# Fitting an antibody to an arginine-rich face of an HNH-motif protein

This site poses a problem of mixed chemistry. Arginines and histidines, which need polar partners, surround an aspartate and a loop of leucine, prolines and tryptophan that offers nonpolar surface. The target is an HNH endonuclease signature motif containing protein from Actinomycetes, possibly a single domain of it, and the binder is an antibody Fv.

Target sequence: SVPLDLGRKHRLVKPHQRRALIARDRGCAFPSCHLPPRWTDAHHVIHWKDGGPTDLHNLVLLCRRHHRVIHHSHWDIRMINGLPHFLPPSWLDHTRTPRRNTLHTQHL

Starting Fv: VH: EVQLVESGGGLVQPGGSLRLSCAASGFDLYDYNMHWVRQAPGKGLEWVASILPYYGSTYYADSVKGRFTISADTSKNTAYLQMNSLRAEDTAVYYCARDEPPKGLDYWGQGTLVTVSS VL: DIQMTQSPSSLSASVGDRVTITCRASQSISSYLAWYQQKPGKAPKLLIYSASSLQSGVPSRFSGSRSGTDFTLTISSLQPEDFATYYCQQNYITPGTFGQGTKVEIK

The two are predicted to dock like this:
């Protein structure tokens, strides 16, 4: 089998990693976003240029809109118990309580 | 007004090459996922390739991997499908389509016919 | 890949009839399904997205519904201009696979 974590040797997310991210995130991971995996791509939590590895614990699926939000705001991403959580900027929530998207796990 | 205009189709012998173009107007190609979908005569719709210009990602159907290359030139607002090693079964009308979340393929071009025949 | 099984392959109906077309996904796709209409010689046109949301400019006689992995397109009162082939497409993951199509013919 192919390892799920590629470290610093590979910047690009491989197909087997994308499948694992889809199984974990089930769509855009940003809180309250309903977009399915079709409209997402993998985002390095610690950016590649800043030394971030291409590992599942450093990758999260985001849609284009929320990828732009992360790049242009003070939202932070934190992996807690292997799951992505988002810390809002202080002006929005001074406690910066971590938030998680639970919409993709709610089914009939 | 959103428009997609395909061009570059034609008659080609097996093993030959063609490059299809999809000129977009009314929106910025960089902001949308774009797809090529083909339809063989009298048959249904078949996804061929996708490009996600914002992310720089491309995807291909197994039937075309290694032979087709999708690309985009955002400065010309145009997507391309380079088709190499063409086979008779690639004969189809090729459509480009814009992908608008959460809708899917909300705008399609008129299609361009590719015929692969001796 | 997610397979979409569409039925029937074709049907004949009279103007004014209620027409129902179904699509079944091989696994859960939540509500991420679109319906397209294609007339001969024309590109497909989006009708329904997210299983039940009507695209702008589409007549209200078209509706969509979901029950688990089964999806239905309904035309409540068939009009002469509805004579076309209809396709479903799953929008959950890439590749966005299509059903094989349903040709609607007027008797």
């Amino acid at each position: 089998s192919v390892p799920l974590d590629l470290g610093r040797k590979h910047r690009l997310v491989k197909p087997h990693q994308r499948r694992a991210l889809i199984a974990r995130d089930r769509g855009c991971a940003f809180p309250s976003c309903h977009l399915p995996p079709r409209w997402t791509d993998a985002h390095h939590v610690i950016h590649w240029k800043d030394g971030g590895p291409t590992d599942l614990h450093n990758l999260v699926l985001l849609c284009r809109r929320h990828h732009r939000v992360i790049h242009h705001s003070h939202w932070d991403i934190r992996m807690i118990n292997g799951l992505p959580h988002f810390l809002p900027p202080s002006w929005l929530d001074h406690t910066r309580t971590p938030r998680r998207n639970t919409l993709h796990t709610q089914h009939l | 007004e959103v428009q997609l205009v395909e061009s570059g189709g034609g008659l080609v012998q097996p093993g030959g090459s063609l490059r299809l173009s999809c000129a977009a107007s009314g929106f910025d190609l960089y902001d949308y996922n774009m797809h090529w979908v083909r339809q063989a005569p009298g048959k249904g719709l078949e996804w061929v390739a996708s490009i996600l210009p914002y992310y720089g990602s491309t995807y291909y159907a197994d039937s075309v991997k290694g032979r087709f290359t999708i690309s985009a030139d955002t400065s010309k607002n145009t997507a391309y499908l380079q088709m190499n090693s063409l086979r008779a079964e690639d004969t189809a009308v090729y459509y480009c389509a814009r992908d608008e979340p959460p809708k899917g393929l909300d705008y399609w071009g008129q299609g361009t016919l590719v015929t692969v025949s001796s | 890949d997610i397979q979409m099984t569409q039925s029937p392959s074709s049907l004949s109906a009279s103007v004014g009839d209620r027409v129902t077309i179904t699509c079944r996904a091989s696994q859960s796709i939540s509500s991420y399904l679109a319906w397209y209409q294609q007339k001969p010689g024309k590109a497909p046109k989006l009708l329904i997205y997210s299983a039940s949301s009507l695209q702008s400019g589409v007549p209200s006689r078209f509706s969509g519904s979901r029950s688990g992995t089964d999806f239905t397109l309904t035309i409540s009162s068939l009009q002469p201009e509805d004579f076309a082939t209809y396709y479903c497409q799953q929008n959950y993951i890439t590749p966005g696979t299509f059903g094989q199509g349903t040709k609607v013919e007027i008797k």

Numbering is sequential along each chain. All structures and outcomes were computed, so every statement about binding is a prediction from a modeled interface rather than a measurement.

## 1. Heavy-chain Gly104 to Ser

Heavy-chain Gly104, in CDR-H3, only grazed the target's Trp39. With serine there, predicted binding was essentially unchanged, and the starting design remained the current lead. The hydroxyl hydrogen-bonded to target Arg38, but light-chain Asn91 stopped packing against Trp39, so the two effects may have canceled.

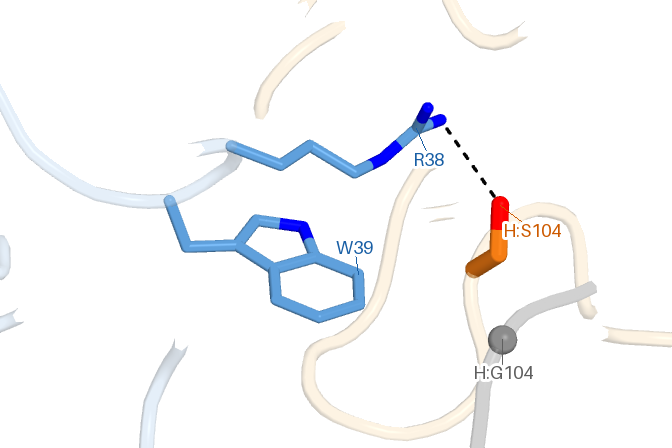
Heavy-chain Gly104 to Ser beside target Arg38 and Trp39, with the old side chain gray, the new one orange and target residues blue. The close-ups each come from a single predicted structure, whose polar contacts are dashed; a bond that most other predictions lack is treated as absent in the text.

## 2. Heavy-chain Tyr54 to Pro, Tyr55 to Phe and Pro101 to Leu

Three heavy-chain contacts changed together. Tyr54 had lain against target Arg64, His67 and Arg68, hydrogen-bonding to His67. Tyr55 had rested on Asp41 and bonded to the Leu62 backbone, while Pro101 had covered Leu35 and Trp39.

The result was a large predicted loss, with no reliable pose, and the variant was dropped. Proline at 54 is a plausible culprit, since it removes a broad aromatic face and restricts the loop, but no substitution was isolated.

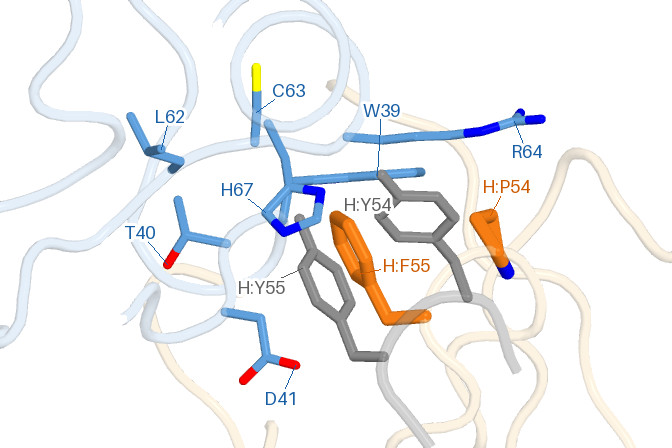
Heavy-chain Tyr54 to Pro and Tyr55 to Phe, with target residues including Asp41, Leu62, Arg64 and His67.

## 3. Heavy-chain Tyr59 to Glu

Heavy-chain Tyr59 sat in CDR-H2, brushing target Arg18 and Asp41. The glutamate variant scored level with the current lead and was not kept. It made no steady target contact, suggesting that this position was too peripheral to matter much.

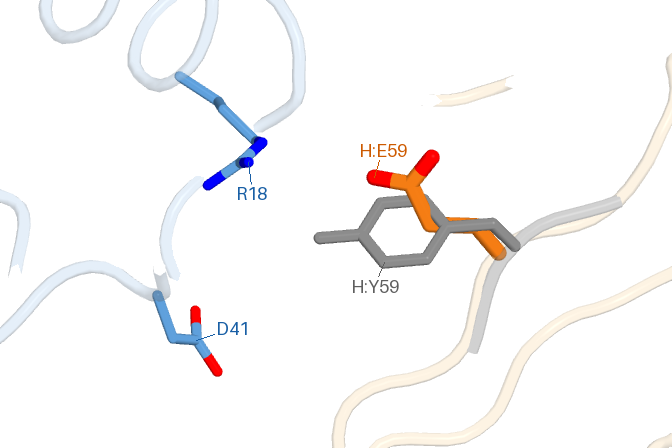
Heavy-chain Tyr59 to Glu with target Arg18 and Asp41.

## 4. Heavy-chain Leu29 to Ile, Leu52 to Lys and Tyr55 to Phe

On the heavy chain, Leu29 had no steady target contact, Leu52 skimmed target Thr40 and Asp41, and Tyr55 touched Asp41 and the Leu62 backbone. Replacing all three gave a predicted gain, and this variant became the current lead.

Ile29 still made no steady contact. Lys52 hydrogen-bonded to the backbone of target Arg38 and Thr40, despite approaching the like-charged Arg18. Phe55 gave up the hydroxyl's bond but packed against Asp41, Cys63, Arg64 and His67. Elsewhere, light-chain Ile93 lost its packing with target Ile22. The backbone bonds and broader ring contact probably helped, though the credit cannot be divided.

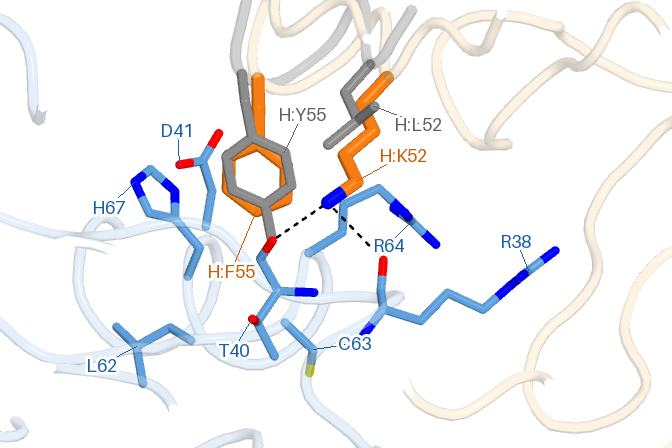
Heavy-chain Leu52 to Lys and Tyr55 to Phe, with target residues including Arg38, Thr40, Asp41, Cys63, Arg64 and His67.

## 5. Heavy-chain Gly104 to Tyr, light-chain Ser30 to Phe and Gly96 to Lys

These small residues had made only glancing contacts: heavy-chain Gly104 with target Trp39, light-chain Ser30 with Leu108, and light-chain Gly96 with Arg38. The variant scored far below the current lead and was discarded. Its pose was uncertain, but crowding at the former glycines or a positive charge beside Arg38 could have been responsible.

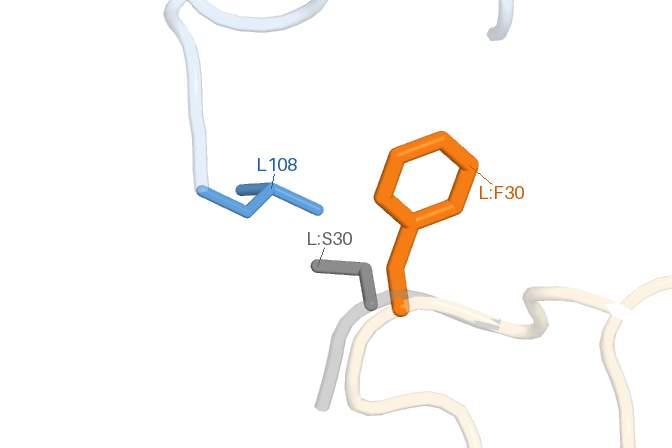
Light-chain Ser30 to Phe near target Leu108, laid onto the earlier design's pose.

## 6. Light-chain Ser30 to Arg

Light-chain Ser30, in CDR-L1, just reached target Leu108. The arginine variant was expected to be a stronger binder and took over as the current lead. Arg30 hydrogen-bonded to the backbone of target Arg26 and His104, and also bonded to and packed against the His104 side chain. Its reach and multiple donors apparently outweighed repulsion from Arg26.

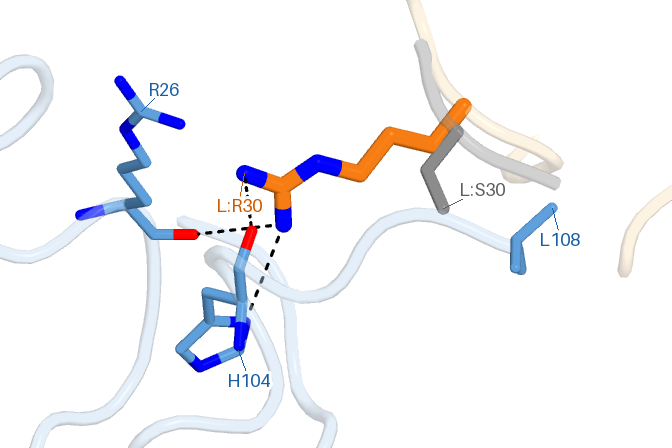
Light-chain Ser30 to Arg with target Arg26, His104 and Leu108.

## 7. Light-chain Tyr92 to Gly

Light-chain Tyr92, in CDR-L3, lay across target Pro36 and Pro37 and shared a main-chain hydrogen bond with Arg38. Glycine brought a large predicted loss and was rejected. The main-chain bond survived, but the proline packing vanished, as did packing between light-chain Asn91 and target Trp39. The side chain probably both covered the prolines and steadied its own loop.

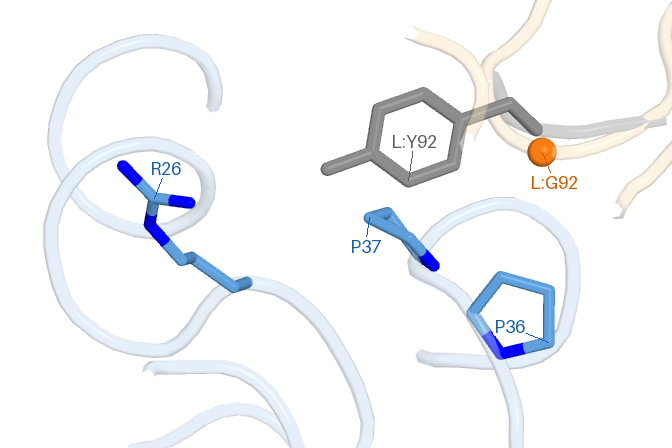
Light-chain Tyr92 to Gly with target Arg26, Pro36 and Pro37.

## 8. Heavy-chain Asn33 to Leu and Phe55 to Glu, light-chain Gly96 to Glu

Heavy-chain Asn33 had lightly touched target Arg38 and Trp39, and light-chain Gly96 had grazed Arg38. Heavy-chain Phe55 had nestled against Asp41, Cys63, Arg64 and His67. Predicted binding fell steeply, so the current lead stood. No dependable pose emerged. Swapping a well-packed ring for a carboxylate beside Asp41 seems unfavorable, although either accompanying substitution could also have hurt.

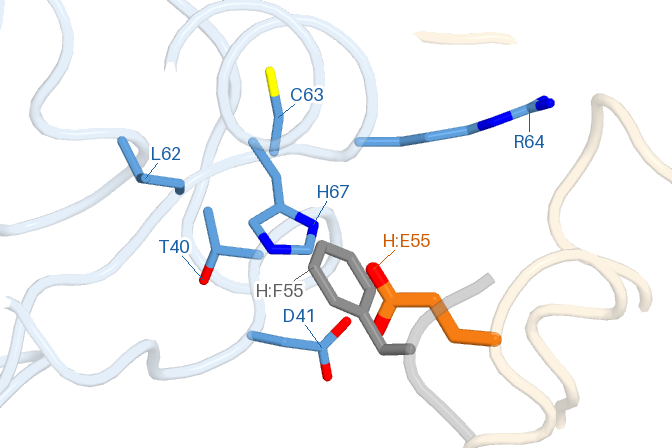
Heavy-chain Phe55 to Glu, with target residues including Asp41, Cys63, Arg64 and His67.

## 9. Heavy-chain Asp99 to Ser

Heavy-chain Asp99, in CDR-H3, formed a salt bridge with target Arg38 and both hydrogen-bonded to and packed against Trp39. The serine variant was expected to be a much weaker binder and was set aside. The complex could no longer be modeled confidently. Serine lacks aspartate's charge and reach, so this single substitution probably removed a central anchor.

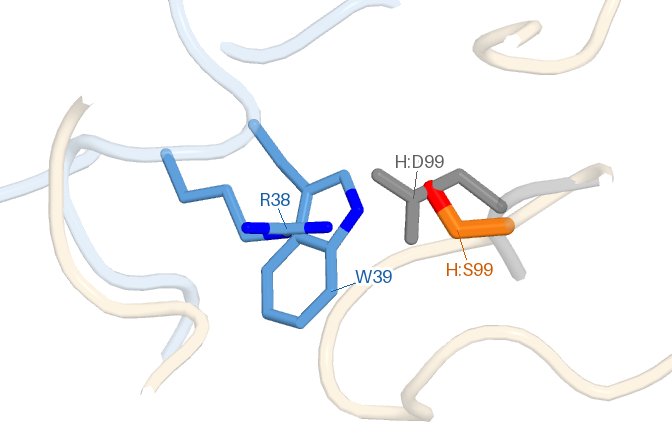
Heavy-chain Asp99 to Ser with target Arg38 and Trp39, laid onto the earlier design's pose.

## 10. Heavy-chain Lys52 to Thr and Phe55 to Leu, light-chain Tyr32 to Arg

Heavy-chain Lys52 had bonded to the target backbone at Arg38 and Thr40, and Phe55 had packed between Asp41 and His67. Light-chain Tyr32 had bonded to the His34 backbone and leaned on Pro36. The combination scored far below the current lead, lacked a trustworthy pose and went no further. Shortening the lysine and removing two rings may have cost contacts in three places at once.

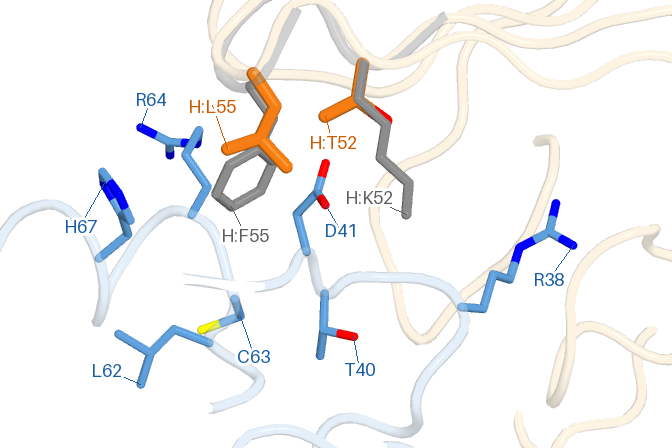
Heavy-chain Lys52 to Thr and Phe55 to Leu on the earlier design's pose, with target residues including Arg38, Thr40, Asp41 and His67.

## 11. Heavy-chain Asp31 to Arg and Phe55 to Met, light-chain Tyr92 to Arg

Heavy-chain Asp31 had held target Arg64 through a salt bridge, packing and a backbone hydrogen bond. Heavy-chain Phe55 had also contacted Arg64 and its neighbors, while light-chain Tyr92 had covered Pro36 and Pro37. A large predicted loss followed, leaving the current lead in place. No pose was convincing. Charge reversal opposite Arg64 was a likely liability, but the loss of two aromatic rings confounded it.

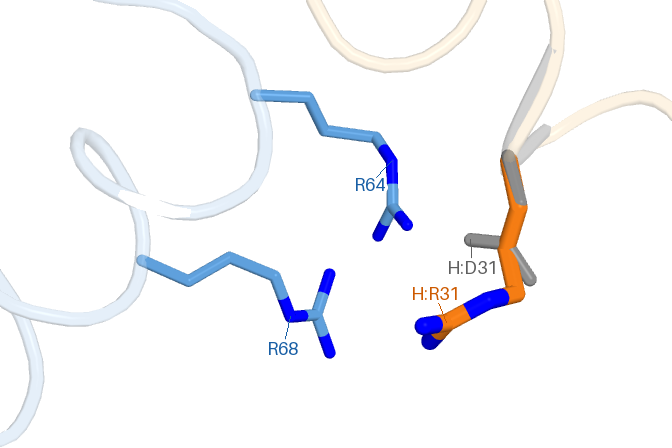
Heavy-chain Asp31 to Arg with target Arg64 and Arg68, laid onto the earlier design's pose.

## 12. Heavy-chain Asp31 to Lys and Pro101 to Gly, light-chain Arg30 to Gln

Beforehand, heavy-chain Asp31 paired with target Arg64, heavy-chain Pro101 sat on Leu35 and Trp39, and light-chain Arg30 bonded to Arg26 and His104. This variant was expected to bind far more weakly and was not retained. Its placement was unresolved. Lysine could have repelled Arg64, and glycine could have loosened CDR-H3 while uncovering nonpolar surface.

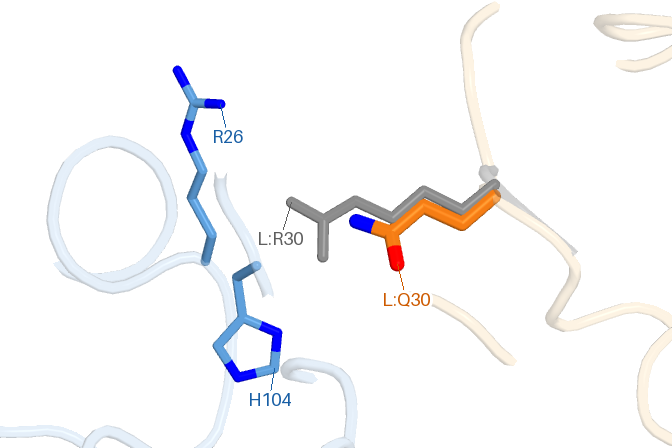
Light-chain Arg30 to Gln with target Arg26 and His104, laid onto the earlier design's pose.

## 13. Heavy-chain Tyr59 to Glu, light-chain Arg30 to Ser and Tyr92 to Leu

Heavy-chain Tyr59 had brushed target Arg18 and Asp41, light-chain Arg30 had engaged Arg26 and His104, and light-chain Tyr92 had spanned both prolines. Predicted binding hardly moved, and the current lead was retained.

Glu59 grazed Arg18, Ser30 had no steady contact, and heavy-chain Lys52 lost both backbone bonds. Leu92 kept the packing on Pro37 and the main-chain bond to Arg38, suggesting that nonpolar bulk can partly replace the ring. The contacts do not explain why giving up Arg30 and the lysine's bonds carried no net cost.

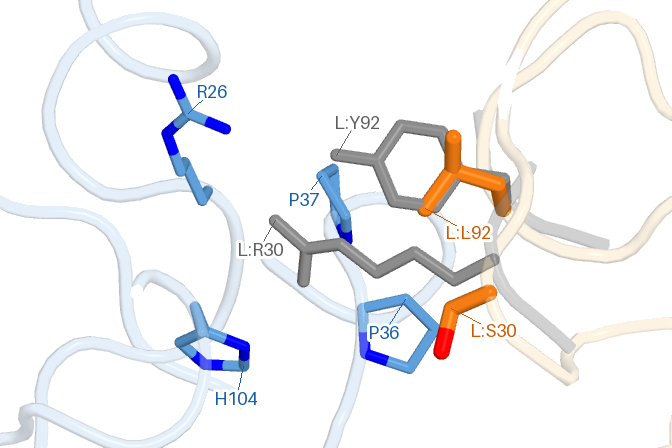
Light-chain Tyr92 to Leu and Arg30 to Ser with target Arg26, Pro36, Pro37 and His104.

## 14. Light-chain Tyr92 to Lys

Lysine replaced the light-chain tyrosine that rested on target Pro36 and Pro37. The variant scored far below the current lead and was dropped, with no secure pose to inspect. Set beside glycine and leucine, it suggested that this position needs nonpolar bulk. A flexible cation would cover prolines poorly and might be repelled by nearby target arginines.

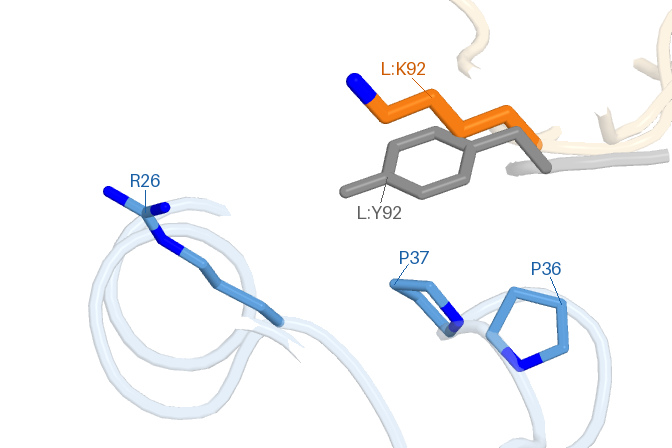
Light-chain Tyr92 to Lys with target Arg26, Pro36 and Pro37, laid onto the earlier design's pose.

## 15. Heavy-chain Asn33 to Asp

Heavy-chain Asn33, in CDR-H1, made only slight contact with target Arg38 and Trp39. Aspartate produced a predicted gain, and the variant became the current lead. Its contacts stayed just as slight, while heavy-chain Lys52 lost its bond to target Thr40 and no longer lay close to Arg18. Direct contacts do not readily explain the gain. Longer-range attraction to Arg38, or relief of the lysine's repulsion, might.

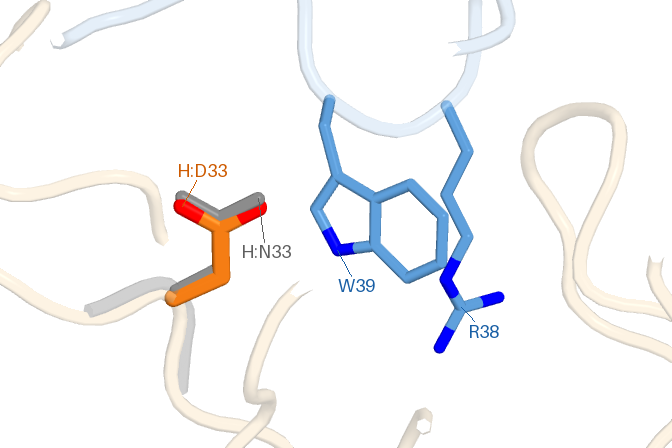
Heavy-chain Asn33 to Asp with target Arg38 and Trp39.

## 16. Heavy-chain Ser57 to Ala

Heavy-chain Ser57, in CDR-H2, hydrogen-bonded to target Asp41. The alanine variant scored about the same as the current lead, so serine stayed. Alanine only grazed Asp41, implying that the bond added little, perhaps because water could replace it.

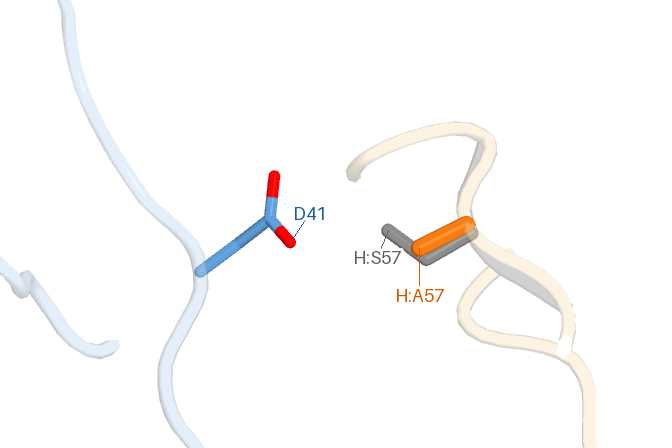
Heavy-chain Ser57 to Ala with target Asp41.

## The final design

Variant 15 was the best overall, with a confidently modeled interface and a large predicted gain over the start. It carried heavy-chain Leu29 to Ile, Asn33 to Asp, Leu52 to Lys and Tyr55 to Phe, plus light-chain Ser30 to Arg. In this model, heavy-chain Asp31 formed salt bridges with both target Arg64 and Arg68, Lys52 kept its bond to the Arg38 backbone, and light-chain Arg30 retained only a hydrogen bond to His104.

Final Fv: VH: EVQLVESGGGLVQPGGSLRLSCAASGFDIYDYDMHWVRQAPGKGLEWVASIKPYFGSTYYADSVKGRFTISADTSKNTAYLQMNSLRAEDTAVYYCARDEPPKGLDYWGQGTLVTVSS VL: DIQMTQSPSSLSASVGDRVTITCRASQSIRSYLAWYQQKPGKAPKLLIYSASSLQSGVPSRFSGSRSGTDFTLTISSLQPEDFATYYCQQNYITPGTFGQGTKVEIK

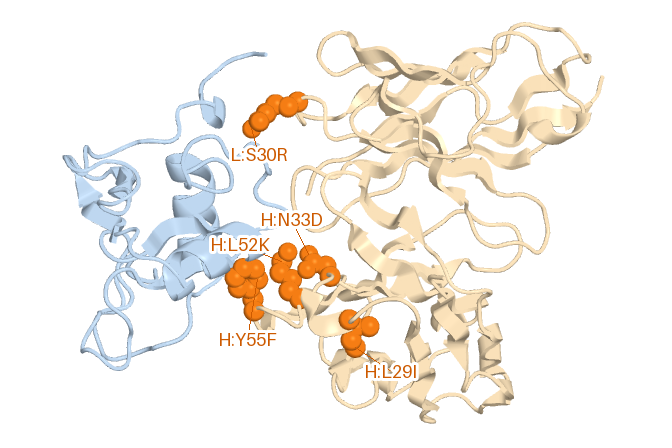
The whole final complex, with the target pale blue, the binder pale orange and side chains that differ from the start as orange spheres.

## What this target wants

The predictions favored a binder built around the target's loop from Leu35 to Trp39. Arg38 and Trp39 called for a carboxylate at heavy-chain 99, and a second at heavy-chain 33 helped. The target's prolines called for an aromatic or bulky nonpolar side chain at light-chain 92. Heavy-chain Pro101 and light-chain Tyr32 and Asn91 completed this patch, though none was tested alone.

At the target helix bearing Arg64, His67 and Arg68, the favored designs had an acid at heavy-chain 31 and aromatic rings at 54 and 55, on evidence from combined substitutions. Long cationic side chains were accommodated where they found hydrogen-bond acceptors, at heavy-chain 52 and light-chain 30, while heavy-chain 57 and 59 tolerated the changes tried.

The predictions argued most clearly against removing the charge at heavy-chain 99 or putting glycine or lysine at light-chain 92. More tentatively, they disfavored a positive charge at heavy-chain 31, nonaromatic residues at heavy-chain 54 and 55, and large side chains in place of heavy-chain Gly104 and light-chain Gly96.